# Reading the interface of a minibinder against glycine cleavage system H protein

The starting design is a helical minibinder of 75 residues, modelled lying against strands and loops of the glycine cleavage system H protein from Pseudomonadota.

Target sequence: MERFAPDFPSDLLYHVEHQVWARVDAPDLVTVGITALGIRLSGEVYMCRAKPVGTAVEQGRSIGVVELAKSIVSVKAPLSGTVVEANAALAQRPELVHRDPYGDGWIARLRPAALEAERAALVSGPAVLAAMAGHARLYRIEMDHA

Starting binder sequence: SMTAKQILDEVFDLIDFHTDGGELSNDQLLNAMKYLKEQADPETKKEVQIIIKAFEKVKGLPFDEVKKIMMPLFQ

Here is the predicted structure of the unmutated complex.
Amino acid sequence: MERFAPDFPSDLLYHVEHQVWARVDAPDLVTVGITALGIRLSGEVYMCRAKPVGTAVEQGRSIGVVELAKSIVSVKAPLSGTVVEANAALAQRPELVHRDPYGDGWIARLRPAALEAERAALVSGPAVLAAMAGHARLYRIEMDHA
Amino acid sequence: SMTAKQILDEVFDLIDFHTDGGELSNDQLLNAMKYLKEQADPETKKEVQIIIKAFEKVKGLPFDEVKKIMMPLFQ
Repeated sequence: MERFAPDFPSDLLYHVEHQVWARVDAPDLVTVGITALGIRLSGEVYMCRAKPVGTAVEQGRSIGVVELAKSIVSVKAPLSGTVVEANAALAQRPELVHRDPYGDGWIARLRPAALEAERAALVSGPAVLAAMAGHARLYRIEMDHA
Repeated sequence: SMTAKQILDEVFDLIDFHTDGGELSNDQLLNAMKYLKEQADPETKKEVQIIIKAFEKVKGLPFDEVKKIMMPLFQ
């Protein structure tokens, strides 16, 4: 049984199935990235690109891709919206995604289309640890004490 | 293991990323399908393998032509 120390900042909204986070920076601005648990499940990131600025995305559909050791995989949007910024640093430093997933490793920023309605699909606050522990167990990972 | 629906949804999302201007090569998409096949249950592996073989025959064409040929198979 592999182990994982919980690492889920308290100010974020989480899409547990897709292992992406959203930070509401303002009512019309949300920053998006991959969770530390998502990185643990997928491994090191060798390339990461968001969809171009101006693209409309839907909750649960692609907002970008990451290249892993064995494959390229899509990154799912935690919220519907329009891409307003892609993290330009990732073109030369894609490792930021796995080395600093909640900081400089952010992937895209959205103008959300339906934040209040779509919040229902996201987990925040006290429920996060239990939800993430349940998800981790599907992959034989045990959640440590915080 | 992944279900056929999960694999199809991921392949559609990778194609969607390219269509939206994100850019993927035919080789990246082919490799992704091979990786997804390895995550599938045994029955789904057989189905994905048929799609992979079809893709290999046309992957020398431009992505848009490959997409037109392959999308009916991804129903």

All structures and effects on binding described here are computational predictions, not measurements.

The binder's first helix supplies most of the interface. Its acidic Glu10, Asp13, Asp16 and Asp20 face the target's basic Lys51, Arg61 and Lys76, while its Leu14 and Phe17 rest on the target's strands. The following binder loop reaches target Arg49 and Ile72, and the second helix meets target Lys70 to Ile72.

Each step mutates the running best, which at first is this starting binder.

## 1. Glu10Gln and Gly21Phe

What would you expect Glu10Gln in the first helix, together with Gly21Phe in the loop, to do to binding? They are predicted to weaken it greatly.

Binder Glu10 hydrogen-bonds to target Ser74 and forms a salt bridge with target Lys76, while binder Gly21 only grazes target Pro52. The variant has no reliable placement on the target. Losing either the charge or glycine's flexibility could be responsible, and neither mutation is kept.

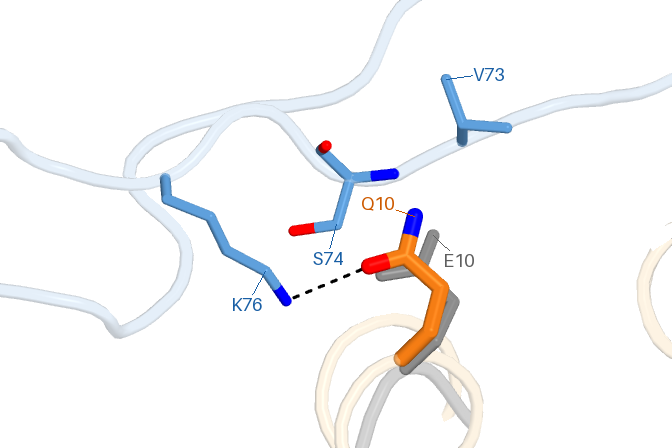
Glu10Gln is shown with the old side chain in gray, the new one in orange, and target Val73, Ser74 and Lys76 in blue. Each close-up shows one of several predicted models, with close polar atoms joined by dashes; only those that persist from model to model count as bonds in the text.

## 2. Glu10His

With Glu10His alone, is binding tightened or loosened? Loosened a great deal, according to the prediction.

Histidine rests against target Val73 and Ser74 but makes neither glutamate's hydrogen bonds nor its salt bridge. Binder Asn31 also loses its hydrogen bond to the backbone of target Lys70. Simple contact apparently cannot replace the carboxylate's polar bonds, and Glu10 stays.

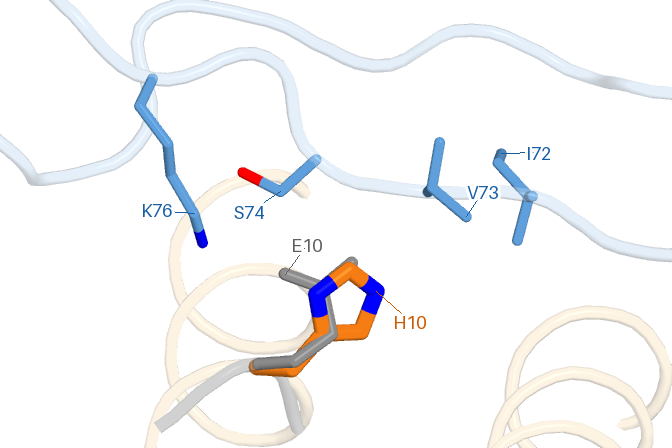
Glu10His is shown beside target Ile72, Val73, Ser74 and Lys76.

## 3. Gly22Trp and Tyr35Asp

What is the expected outcome of Gly22Trp in the loop with Tyr35Asp in the second helix? Predicted binding is much diminished.

Binder Trp22 leans on target Pro52, but glycine's backbone hydrogen bond to target Arg49 is gone. Binder Tyr35 covers target Lys70 and Ser71, whereas aspartate hardly reaches the lysine despite its complementary charge. Elsewhere the binder gains contacts with target Arg61, while its Asp20 loses packing against target Lys51 and Thr55. Either mutation could cause the loss, and both are dropped.

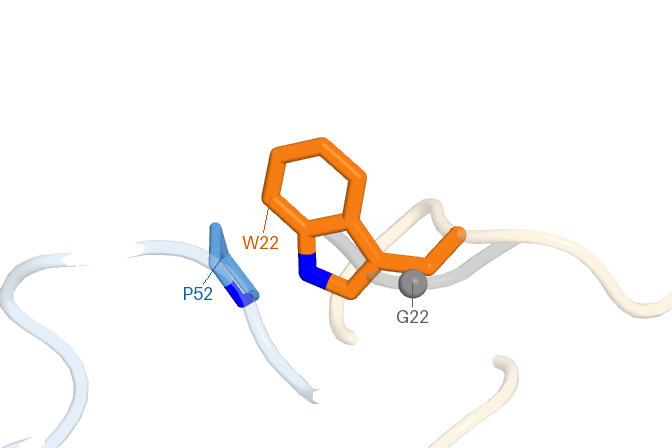
Gly22Trp is shown beside target Pro52.

## 4. Glu23Tyr and Leu24Trp

What is the net effect of putting Glu23Tyr and Leu24Trp into the loop? A net loss in computed binding.

Binder Tyr23 keeps the backbone hydrogen bond to target Arg49 and adds packing there, while Trp24 extends leucine's contact with target Ile72 to Val65. However, binder Gly22 and Asn31 lose their hydrogen bonds, and binder Gln28 leaves target Ile72. The larger rings may gain contact at their neighbors' expense, and neither is kept.

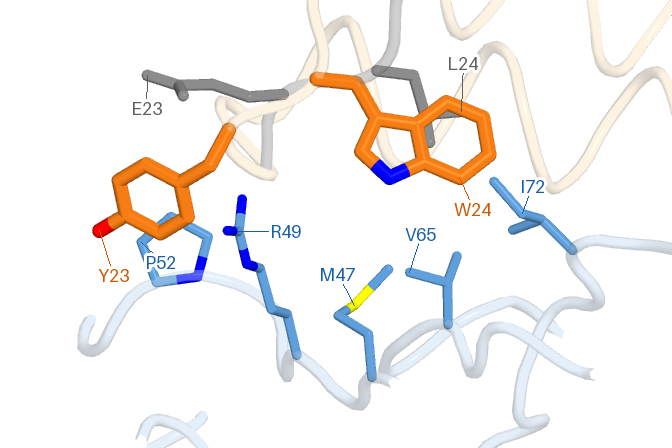
Leu24Trp and Glu23Tyr are shown with target Met47, Arg49, Pro52, Val65 and Ile72.

## 5. Leu24Tyr

In which direction does Leu24Tyr shift affinity? Sharply downward, the prediction says.

The binder's leucine makes a nonpolar contact with target Ile72, and with tyrosine no dependable complex emerges. Size alone is an unlikely explanation, since the variant with tryptophan here fares less badly. Leucine's branched, nonpolar shape may suit the spot, and it stays.

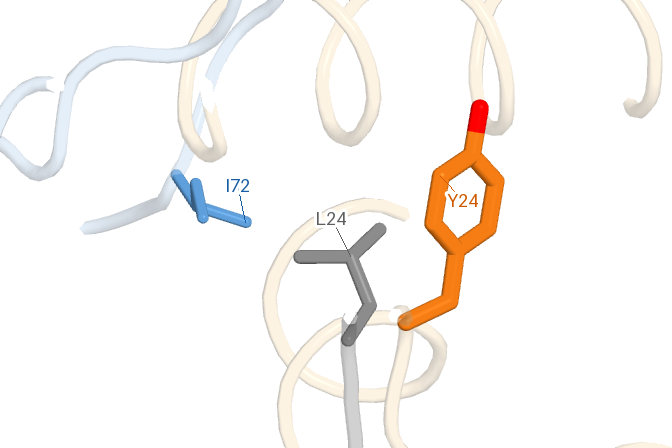
Leu24Tyr is laid onto the earlier design's pose beside target Ile72.

## 6. Leu14Trp

What, if anything, should Leu14Trp in the first helix do to binding? It is predicted to weaken it severely.

Binder Leu14 sits against target Val73 and Ser74. The variant's position is too uncertain to read contacts from, but a bulky indole plausibly cannot fit between helix and strand. Leu14 remains.

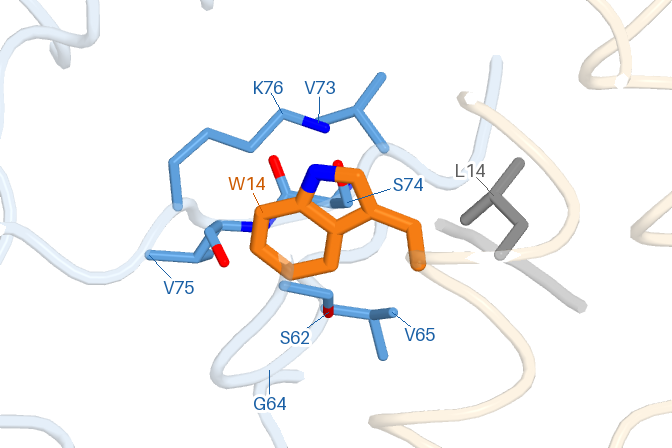
Leu14Trp is laid onto the earlier design's pose near target Ser62, Gly64, Val65 and Val73 to Lys76.

## 7. Glu10Asn

Does Glu10Asn tighten or loosen binding? It loosens modelled binding considerably.

Asparagine hydrogen-bonds to target Lys76, but the salt bridge and the bonds to target Ser74 vanish. Binder Asn31 and Tyr35 also lose contacts with target Lys70. Together with the histidine and glutamine variants, this suggests that the position needs glutamate's charge, and perhaps its reach. Glu10 is retained.

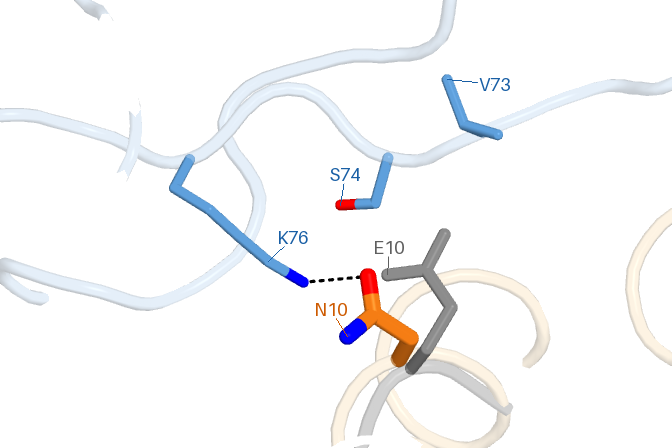
Glu10Asn is shown with target Val73, Ser74 and Lys76.

## 8. Asp13Ile and Tyr35Val

What outcome would you expect from Asp13Ile in the first helix with Tyr35Val in the second? Greatly diminished binding is predicted.

Binder Asp13 forms salt bridges with target Arg61 and Lys76, which isoleucine cannot do, and valine has less reach than the tyrosine lying on target Lys70 and Ser71. The variant finds no convincing pose. This step cannot separate the two effects, and both mutations are discarded.

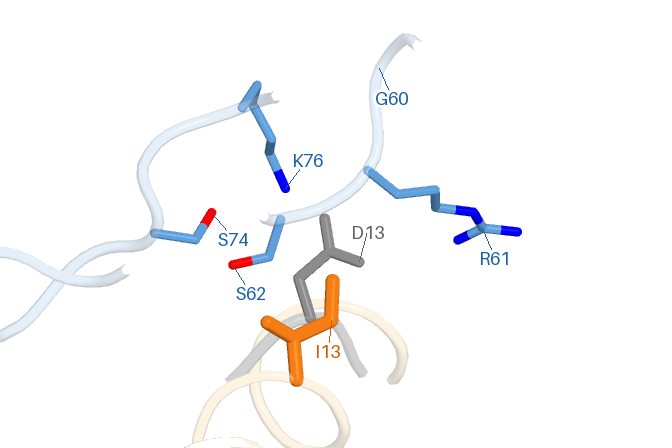
Asp13Ile is shown with target Gly60, Arg61, Ser62, Ser74 and Lys76.

## 9. Leu14Phe

What is the net effect of giving the running best Leu14Phe? A large loss in predicted binding.

Phenylalanine keeps leucine's contacts with target Val73 and Ser74 and adds Val65 and Ile72. Yet binder Gly22 and Asn31 lose their hydrogen bonds to the target. As with tryptophan, extra bulk may disturb how the binder sits, so touching more need not help. Leu14 stays.

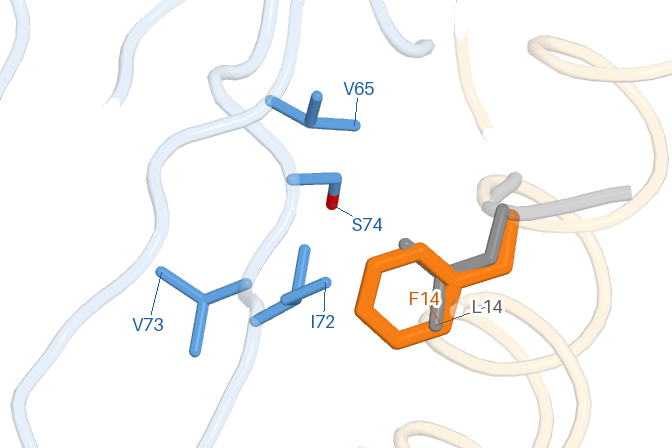
Leu14Phe is shown with target Val65, Ile72, Val73 and Ser74.

## 10. Asp13Ile

Which way does Asp13Ile alone move affinity? Steeply downward, by computation.

Even with binder Tyr35 present, the variant cannot be placed reliably. Asp13Ile is therefore damaging by itself, probably because it removes the negative charge between target Arg61 and Lys76. The effect of Tyr35Val remains unknown, and Asp13 is kept.

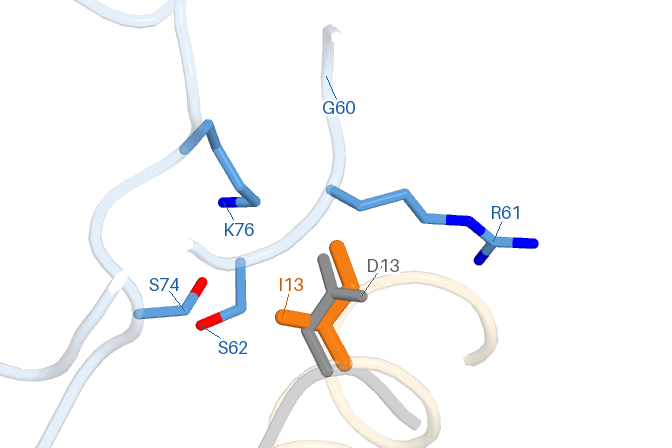
Asp13Ile is shown among target Gly60, Arg61, Ser62, Ser74 and Lys76.

## 11. Glu47Lys

What would you expect Glu47Lys in the third helix to do to binding? It is predicted to strengthen it.

Neither residue makes steady contact with the target, and binder Asp16 loses its salt bridge to target Lys51, so the contacts do not explain the gain. The Glu47Lys variant becomes the running best.

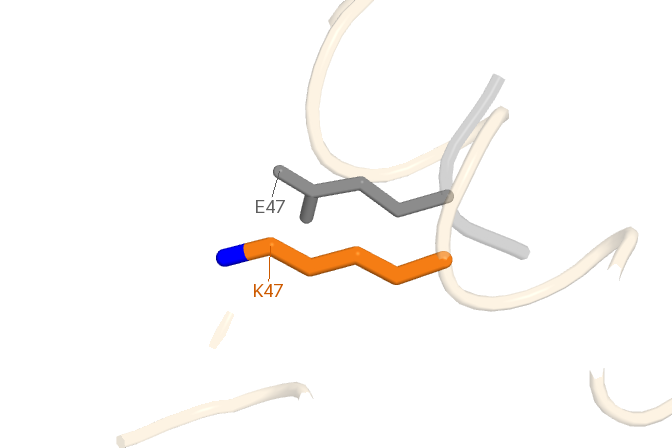
Glu47Lys is shown with no target residue close enough to draw.

## 12. Ala32His

With Ala32His in the second helix, is binding tightened or loosened? Greatly loosened, in the prediction.

The binder's alanine just brushes target Ser71 and Ile72. Histidine hydrogen-bonds to target Ser71 and the Ile72 backbone and touches Val73, but binder Glu10 loses its hydrogen bonds to target Ser74, as does binder Asn31 its bond to target Lys70. The new bonds seem to displace more valuable ones, and Ala32 stays.

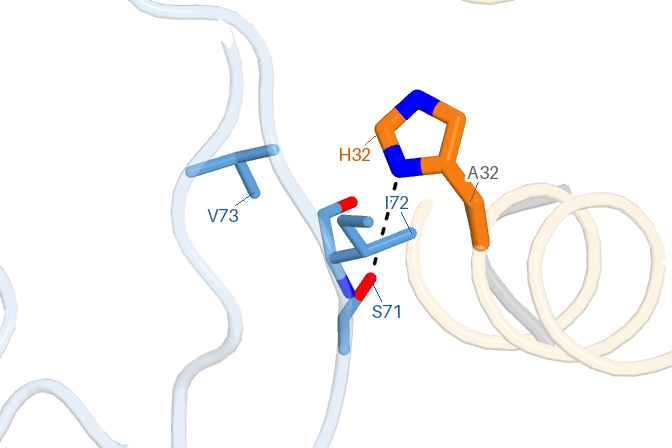
Ala32His is shown with target Ser71, Ile72 and Val73.

## 13. Glu23Asp

What is the expected outcome of Glu23Asp in the loop? Predicted binding is about unchanged.

Both residues hydrogen-bond to target Arg49 through their backbone, which probably explains why shortening the side chain matters little. The running best keeps Glu23.

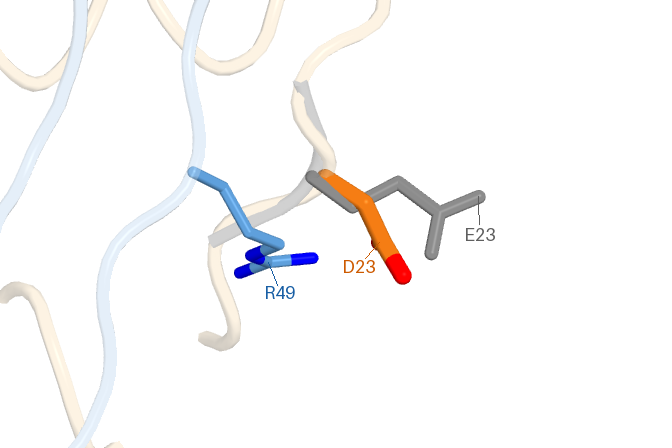
Glu23Asp is shown beside target Arg49.

## 14. Phe12Arg and Asp16Glu

What is the net effect of Phe12Arg and Asp16Glu in the first helix? A net gain in computed binding.

Binder Asp16 now scarcely reaches target Lys51, whereas the longer glutamate forms salt bridges with target Lys51 and Arg61. Binder Arg12 lies against that same arginine despite their like charges, where phenylalanine only skims it.

Nearby, binder Asp13 trades packing on target Arg61 and Ser62 for a backbone hydrogen bond to that serine. Binder Phe17 gains contact with target Ala50 and binder Glu23 with target Arg49, while binder Gly22 loses its hydrogen bond. The new salt bridges are a plausible cause of the gain, but neither mutation is tested alone. Both join Glu47Lys in the running best.

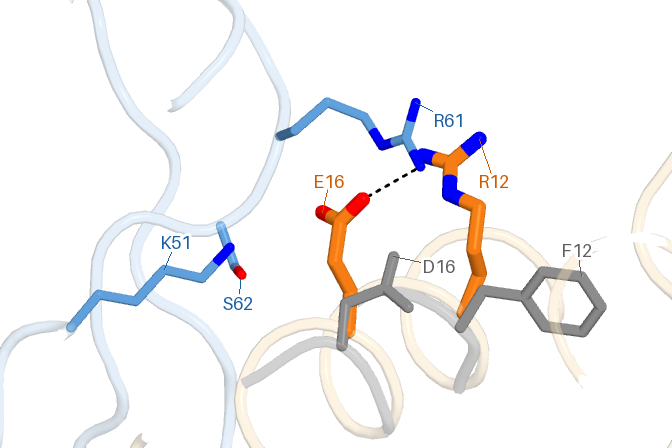
Asp16Glu and Phe12Arg are shown with target Lys51, Arg61 and Ser62.

## 15. Glu23Arg

In which direction does Glu23Arg shift affinity? Neither, as predicted affinity stays about the same.

In the running best, binder Glu23 has a salt bridge with target Arg49. Arginine puts a like charge there instead, yet preserves the packing and the backbone hydrogen bond. Charge seems secondary at this position, and the mutation is not adopted.

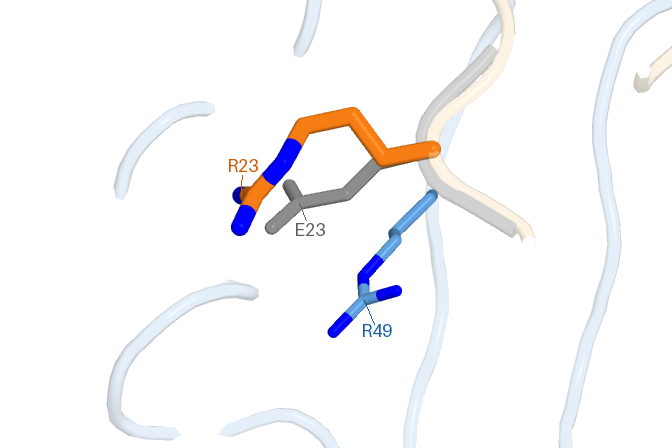
Glu23Arg is shown beside target Arg49.

## 16. Glu23Phe and Tyr35Leu

What should Glu23Phe with Tyr35Leu do to binding? The pair is predicted to weaken it.

Binder Phe23 still touches target Arg49, but without the backbone hydrogen bond or salt bridge. Binder Leu35 keeps tyrosine's contact with target Ser71 but not with Lys70. Either loss could matter, and neither mutation is carried forward.

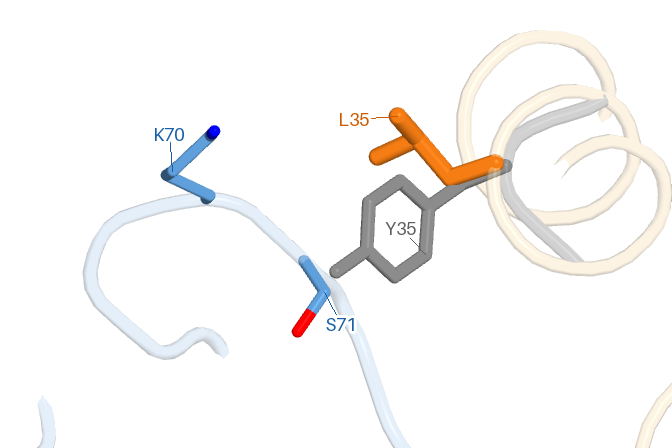
Tyr35Leu is shown with target Lys70 and Ser71.

## 17. Phe17Tyr

Does Phe17Tyr in the first helix tighten or loosen binding? Seemingly neither, judging by the prediction.

Tyrosine preserves the ring's contacts with target Arg49, Ala50, Lys51, Gly64 and Val65, and adds hydrogen bonds to the backbone of Arg49 and Ala50. These may only repay the cost of taking a hydroxyl out of water. Phe17 stays.

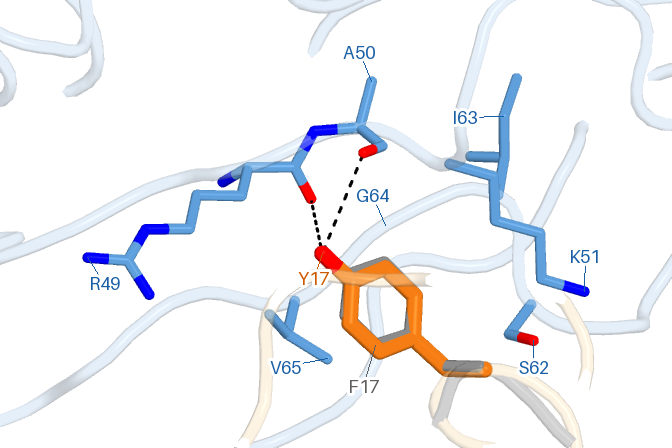
Phe17Tyr is shown with target Arg49 to Lys51 and Ser62 to Val65.

## The final design and what the target wants

The overall best carries Phe12Arg, Asp16Glu and Glu47Lys. Its interface is modelled with confidence, and it is predicted to bind far better than the starting design.

Final binder sequence: SMTAKQILDEVRDLIEFHTDGGELSNDQLLNAMKYLKEQADPETKKKVQIIIKAFEKVKGLPFDEVKKIMMPLFQ

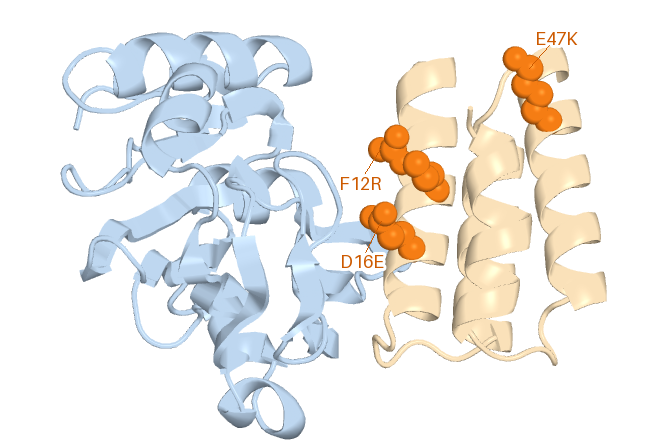
The final complex shows the target in pale blue and the binder in pale orange, with the side chains changed by Phe12Arg, Asp16Glu and Glu47Lys as orange spheres.

The predictions favor an acidic helix face against this basic patch. The clearest cases are binder Glu10, which meets target Ser74 and Lys76, and binder Asp13, between target Arg61 and Lys76. Binder Glu16, favored in combination with Arg12, extends the network to target Lys51, alongside the binder's untested Asp20. Binder Lys47 is also favored, for no evident structural reason.

For packing, the predictions favor leucine at binder positions 14 and 24, a small residue at 32, and phenylalanine or tyrosine at 17. Binder Tyr35 looks worth keeping, although it is only ever changed alongside another residue. Position 23 accepts either charge in variants that keep its backbone bond to target Arg49.

The predictions disfavor neutral replacements for binder Glu10 or Asp13, and rings at binder positions 14, 24 or 32. On this surface, a larger side chain that adds contacts often does so at the cost of existing hydrogen bonds.